The starting design is an antibody Fv set against a helical face of a DUF1542 domain-containing protein from Staphylococcus aureus.

Target sequence: KATSNQDVSQVQTAGNQAIEQVHANEIPKAKIDANKDVDKQVQALIDEIDQNPNLTDKEKQALKDRINQILQQGHNDINNAMTKEEIEQAKERLAQALQDIKDLVKAKEDAKNAIKALANAK

Starting design: VH: QVQLVQSGAEVKKPGASVKVSCKGSGYLSILLIIHWVRQAPGQRLEWIGEIILNNGKTKYNQKFKGRVTLTVDISASTAYMELSSLRSEDTAVYYCARSTVISSMGPDIWGQGTLVTVSS VL: DVVMTQSPLSLPVTPGEPASISCRSSQSLLYSDGNNYLNWYLQKPGQSPQLLIYGASNRASGVPDRFSGSGSGTDFTLKISRVEAEDVGVYYCMQSLQTPYTFGQGTKVEIK

Modelled complex:
């Protein structure tokens, strides 16, 4: 029961603190699960890159080096998180960075195909 | 950034065994390979073996075959090296180091080293 | 086993001067993927090895640009364009192409 704006604010603050404390007790398991999920996503992308016939061996290695950096940053972000929300935000940042790699691969494929199409039309 | 922290120095007699631990400061990804390398006084670095964290597969330098066992406890973020039938020439600093299955880079993060002294 | 041979084994230097270390392998380290599986490490006094160069010529993260690597196949070189006092220690080349992975003898760089 709140009878003033100050009373309402204090009740909301205490409730938020209690919720954060419960979530902090769940954090070690959530970090383990998130790190495993991130590893699976990275492995899948590595497999896609390895099997891509449109990439040279040098291109594949450069992409893998970038993915390794993305993975290290993702693990660090998850390890440093203090709430489940921060863990999910870290996973989203990593997923976006991996999607940027996929987009780069697609752009390289499109550019190579465009060059081939132009040469053939001559 | 994960750090690798190794167990403390050990003094052993010939014929004994030693088990050195290598604990990650955080999650040890299943995409990692943990290497063990030693350095006897005044000698070059010598690779002992590796363990792939995803499946527990090991490779050993044949020099150590039969005497070394590498294991990992993923839930504890800890890798172990056990060396048996110790000899005085096994006196060395033992390092753990990590690399990843996704890069051609050699081991890039090393533990601080564990001095194992074998003397009668 | 792939034998790794460094020269020189001892390299006294004056700060500000360049330094060059040679590494030769008994077998080619150039793999069919186009990569040379040759790494350079620095072990400063009392410390663990630290990775300087991988793939013969790629600087590891955080390594100053005064360090450079070159070479392919069986002959590799590490150069320090201007040696600083903090660069003292033992430098090792290492092949990571085939097990057992092997290191060179080390080159001790010290201020003369």

Residues are numbered sequentially along each chain. The first heavy loop, CDR-H1, gathers around target D39, which forms hydrogen bonds with heavy Y27, heavy S29 and the backbone of heavy I30. Heavy Y27 also rests against target N35 and H75, and heavy L31 against target D39, V42 and Q43. From CDR-H3, heavy I102 meets target I46, I67 and N68.

However plausible, all structures and binding effects here are predicted, not measured. Each candidate is compared with the baseline, the best design so far.

## Candidate 1

Light D33N replaces an aspartate that grazes target D57. The candidate ranks better and becomes the baseline. Light N33 lies against target D57 and Q61 and hydrogen-bonds to Q61. Light S32 gains a hydrogen bond to target D57, and the heavy I102 backbone one to target Q61, although CDR-H1 loses some contact. Removing a negative charge beside target D57 probably lets the light loop settle closer.

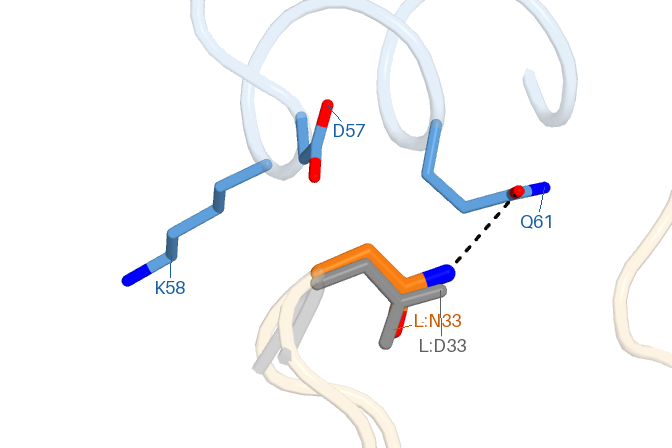
Light D33N near target D57, K58 and Q61, with the old binder laid onto the new pose (old side chain gray, new orange, target blue). Each close-up shows one of several predicted models, with close polar atoms joined by dashes; the discussion ignores those that don't recur across predictions.

## Candidate 2

Heavy S29N changes a serine hydrogen-bonded to target D39, and heavy R98Y an arginine with no lasting target contact. The pair ranks far worse. No reliable placement emerges, so contacts cannot show which swap is responsible.

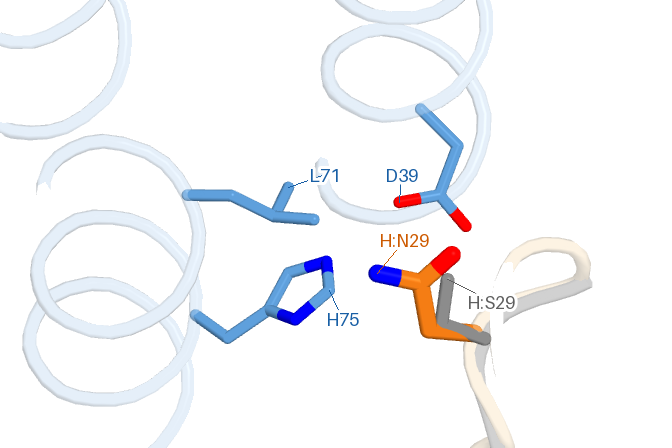
Heavy S29N laid onto the earlier pose, near target D39, L71 and H75.

## Candidate 3

Heavy S29N now accompanies heavy T100H, at a threonine that brushes target N68. This too ranks far worse, and its position on the target is uncertain. The shared asparagine may fit poorly beside target D39, but it is not tested alone.

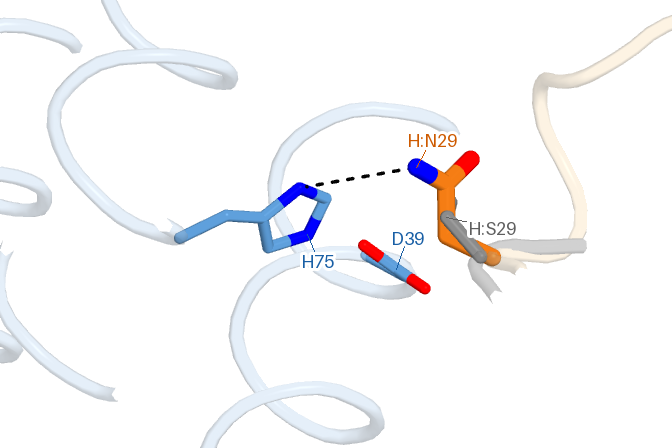
Heavy S29N with target D39 and H75.

## Candidate 4

Heavy T100V alters the same threonine, while heavy I102G removes a side chain lying against target I46 and N68. The ranking is essentially unchanged, and the baseline stays. Heavy V100, shaped much like threonine, still skims target N68. Heavy G102 keeps only the backbone hydrogen bond to target Q61, and the contacts do not explain why the lost packing is tolerated.

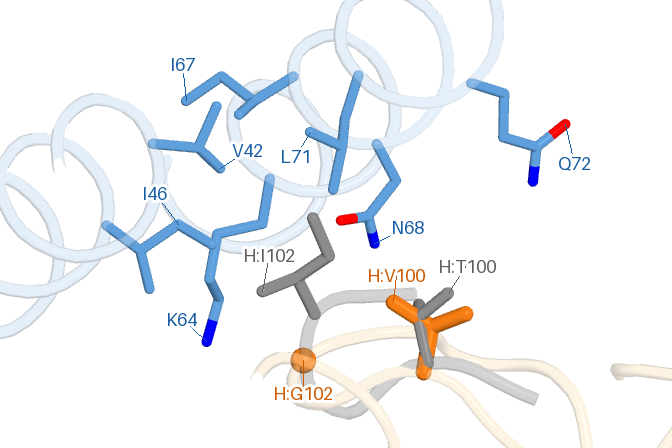
Heavy I102G and T100V among target residues including I46, I67 and N68.

## Candidate 5

Heavy S104T adds a methyl group to a serine in faint contact with target Q61, and light Y31H replaces a tyrosine without a stable target partner. Ranking far better, this candidate becomes the baseline. Heavy T104 sits against target Q61, and light H31 just reaches target D57. Heavy I30 and N54 gain contact with target Q43, and heavy Y27 hydrogen-bonds to the target N35 backbone. Heavy Y27 gives up packing against target D39, and heavy I102 its bond to target Q61. The methyl may improve the fit, though neither swap can be credited separately.

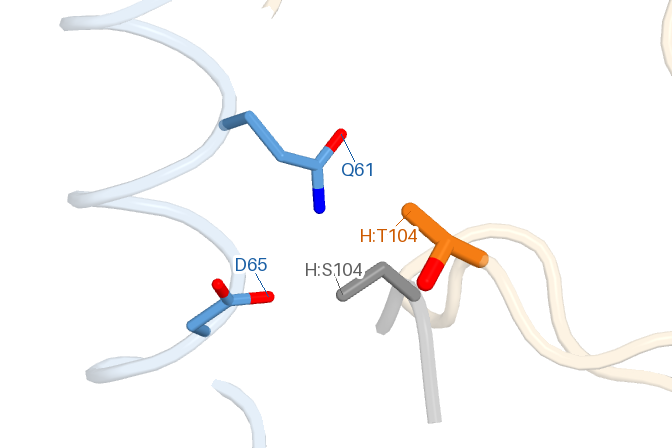
Heavy S104T with target Q61 and D65.

## Candidate 6

Heavy Y27T shortens a residue that lies along target N35 and K36 and hydrogen-bonds to N35 and D39. Light G34H enlarges a glycine that grazes target K58. Together they rank far worse. The binder shifts, with heavy T27 against target I32 and N35 and light H34 brushing target D57. New hydrogen bonds form elsewhere, but heavy I30 and L31 lose target Q43. Threonine probably cannot span the tyrosine's contacts, though the histidine may also contribute.

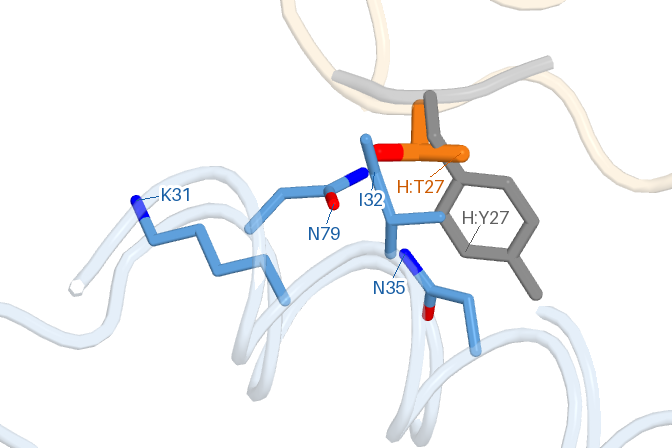
Heavy Y27T near target K31, I32 and N35, with the old binder laid onto the new pose.

## Candidate 7

Heavy I102G, now alone, removes the side chain facing target I46 and N68. It ranks worse. The glycine backbone bonds to target Q61, but heavy I30 loses target K40 and Q43, and heavy Y27 its bond to target N35. Hydrophobic bulk seems useful here. The tolerance in candidate 4 may reflect its accompanying swap or its earlier baseline.

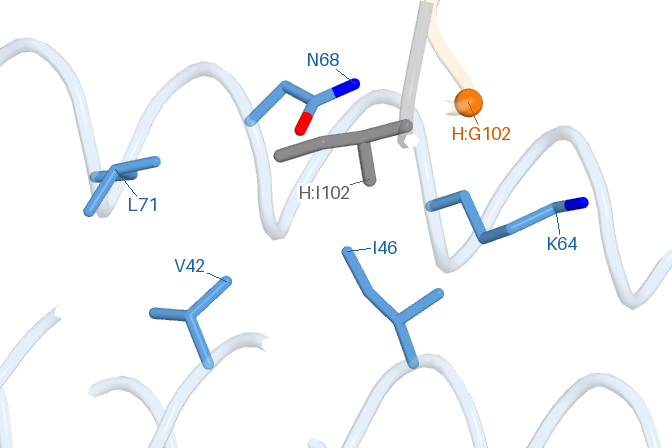
Heavy I102G with target V42, I46, K64, N68 and L71.

## Candidate 8

Light S32R replaces a serine nestled against target D57 and hydrogen-bonded to it. The result ranks far worse. Arginine forms a salt bridge with target D57, yet CDR-H1 loses the same contacts as in candidate 7. The long side chain may satisfy a local charge at the expense of the wider fit.

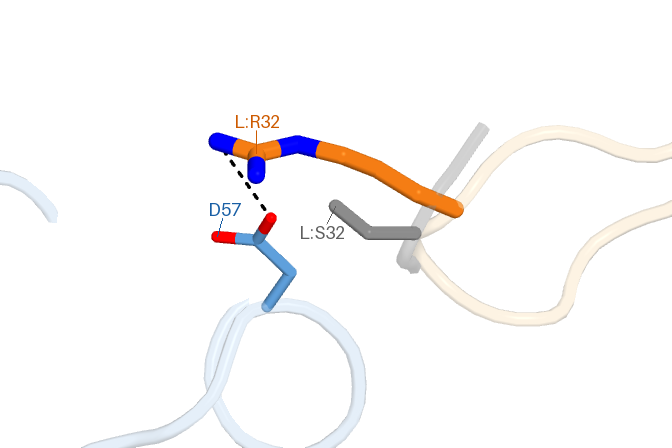
Light S32R beside target D57.

## Candidate 9

Heavy S29I removes the hydroxyl that bonds to target D39. This single swap ranks far worse and yields no dependable pose. Along with the asparagine candidates, it suggests that the position needs both small size and a hydrogen-bond donor.

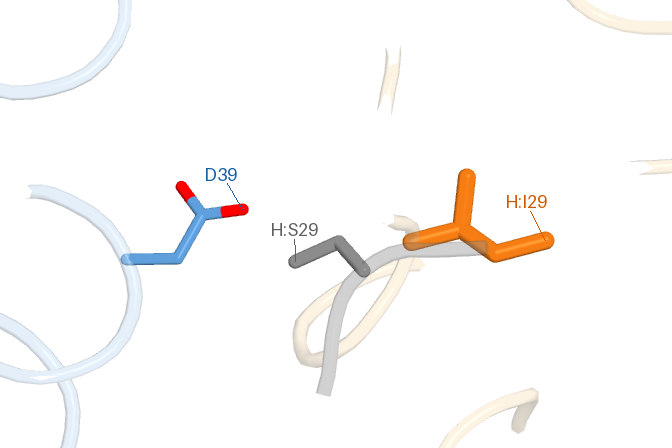
Heavy S29I beside target D39.

## Candidate 10

Heavy N54Y enlarges a residue resting on target Q43, and heavy S103R one that skims target N68. The candidate ranks far worse. Heavy Y54 still meets target Q43, while heavy R103 finds no consistent partner. The binder moves, and heavy T104 gains hydrogen bonds to target Q61 and D65, but heavy I30 loses target K40 and Q43. Bulk at either position could cause the displacement.

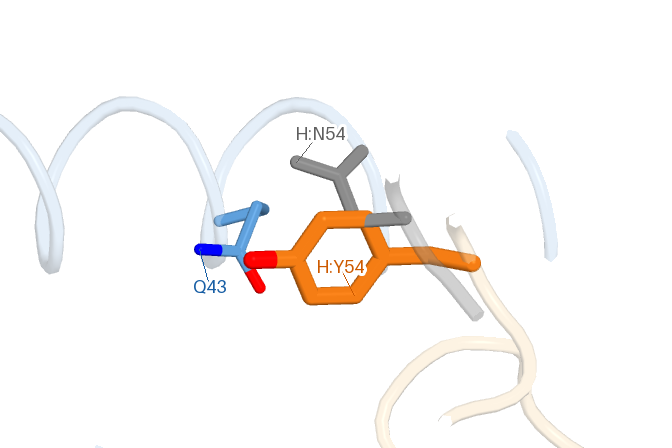
Heavy N54Y beside target Q43.

## Candidate 11

Heavy N54S shortens the residue on target Q43, and light S32T modifies the serine bonded to target D57. The pair ranks about level with the baseline and is not kept. Heavy S54 only brushes target Q43, light T32 preserves the serine's contacts, and heavy I102 adds target I67. A compact hydroxyl residue appears sufficient beside target D57.

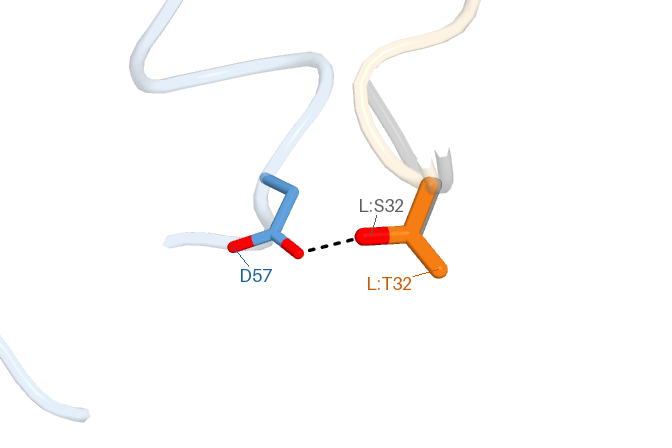
Light S32T beside target D57.

## Candidate 12

Heavy I30P replaces an isoleucine touching target D39, K40 and Q43, and heavy I102G the one touching target I46 and N68. This combination ranks far worse. In a shifted pose, heavy P30 scarcely reaches target D39, heavy G102 bonds through its backbone to target Q61, and heavy T104 no longer rests on that glutamine. Losing both isoleucines probably loosens two loops together.

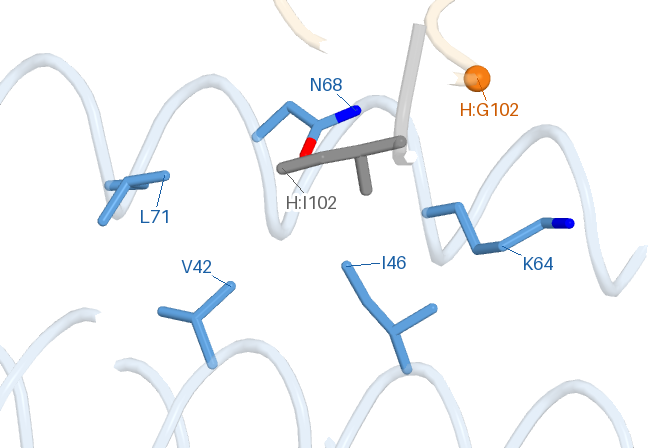
Heavy I102G amid target V42, I46, K64, N68 and L71.

## Candidate 13

Heavy Y27K replaces the tyrosine spanning target N35, K36 and D39, and heavy S103H the serine grazing target N68. The design ranks far worse and cannot be placed with confidence. Lysine lacks the ring and may be repelled by nearby target lysines, although its effect is not isolated.

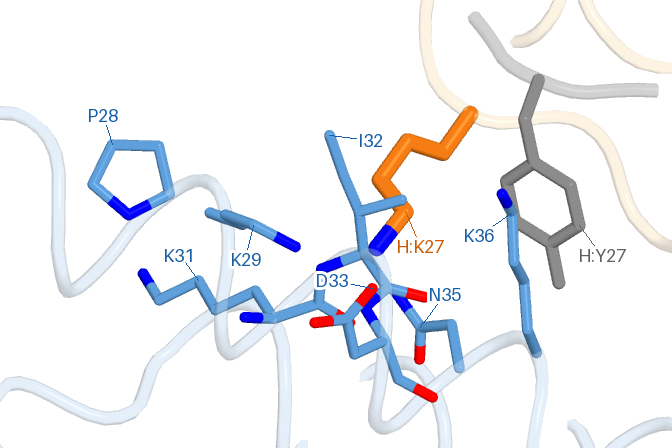
Heavy Y27K laid onto the earlier pose, near target residues including K31, N35 and K36.

## Candidate 14

Heavy I102G again removes the side chain on target I46 and N68, while light N33D reverts the asparagine hydrogen-bonded to target Q61. The pair ranks worse. The heavy G102 backbone bonds to target Q61 and N68. Light D33 stays against target D57 and Q61 but lacks the hydrogen bond. Because the glycine alone also ranks worse, the reversion's share is unclear.

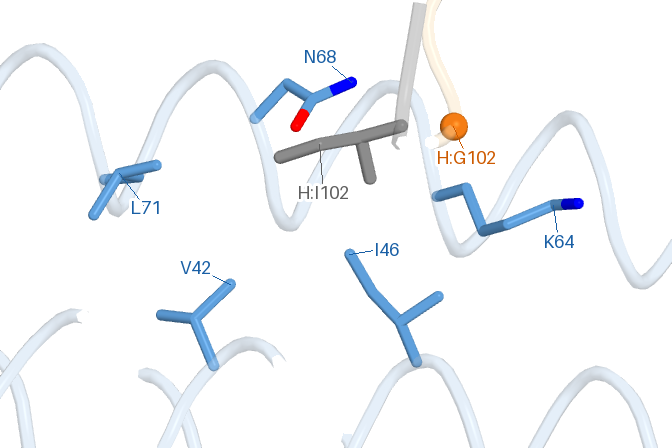
Heavy I102G facing target V42, I46, K64, N68 and L71.

## Candidate 15

Heavy I30P alone changes the residue lying across target D39, K40 and Q43. It ranks far worse. Proline retains only a glancing contact with target D39, and heavy Y27, heavy N54 and light S32 each lose an interaction. Its short, rigid ring probably both covers less of the helix and distorts the loop.

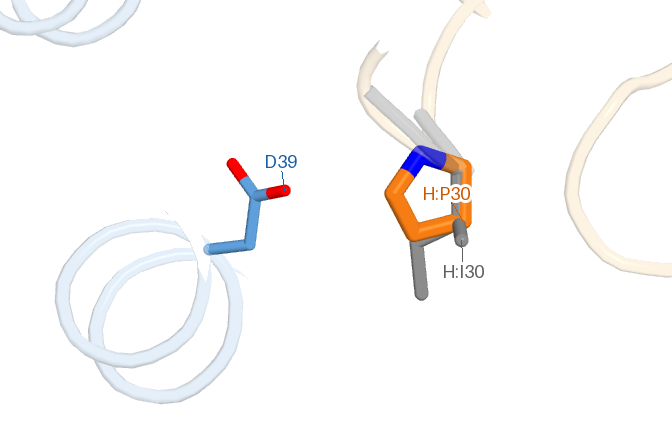
Heavy I30P beside target D39, with the old binder laid onto the new pose.

## The resulting design

Candidate 5 is the best overall, carrying light D33N, light Y31H and heavy S104T. It ranks far better than the start, and its interface is predicted with moderate confidence.

Final design: VH: QVQLVQSGAEVKKPGASVKVSCKGSGYLSILLIIHWVRQAPGQRLEWIGEIILNNGKTKYNQKFKGRVTLTVDISASTAYMELSSLRSEDTAVYYCARSTVISTMGPDIWGQGTLVTVSS VL: DVVMTQSPLSLPVTPGEPASISCRSSQSLLHSNGNNYLNWYLQKPGQSPQLLIYGASNRASGVPDRFSGSGSGTDFTLKISRVEAEDVGVYYCMQSLQTPYTFGQGTKVEIK

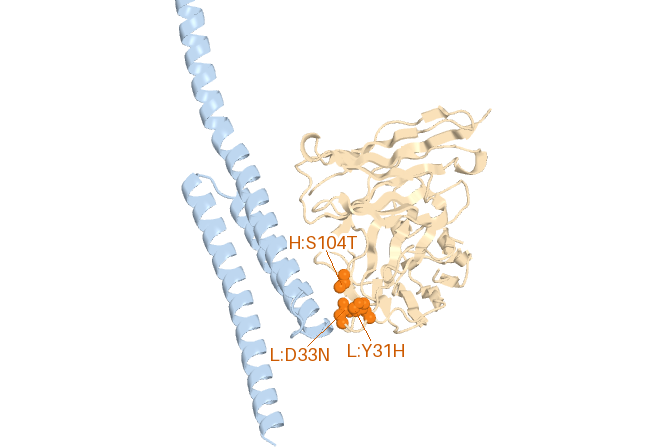
The final complex, with the target pale blue, the binder pale orange and side chains that differ from the start as orange spheres.

Around target D39 and Q43, the predictions favor a hydrogen-bonding aromatic at heavy 27, a small hydroxyl at heavy 29 and a branched hydrophobic residue at heavy 30. Heavy L31 shares this patch but is never varied. In the final setting, heavy 102 is best left as isoleucine against target I46 and N68.

Around target D57 and Q61, the predictions favor compact, neutral, polar residues: serine or threonine at light 32, asparagine at light 33, and threonine at heavy 104, tested only together with light H31. They disfavor proline at heavy 30, larger residues at heavy 29, arginine at light 32 and an acid at light 33. A new salt bridge or hydrogen bond is not expected to improve binding if CDR-H1 loses its fit in exchange.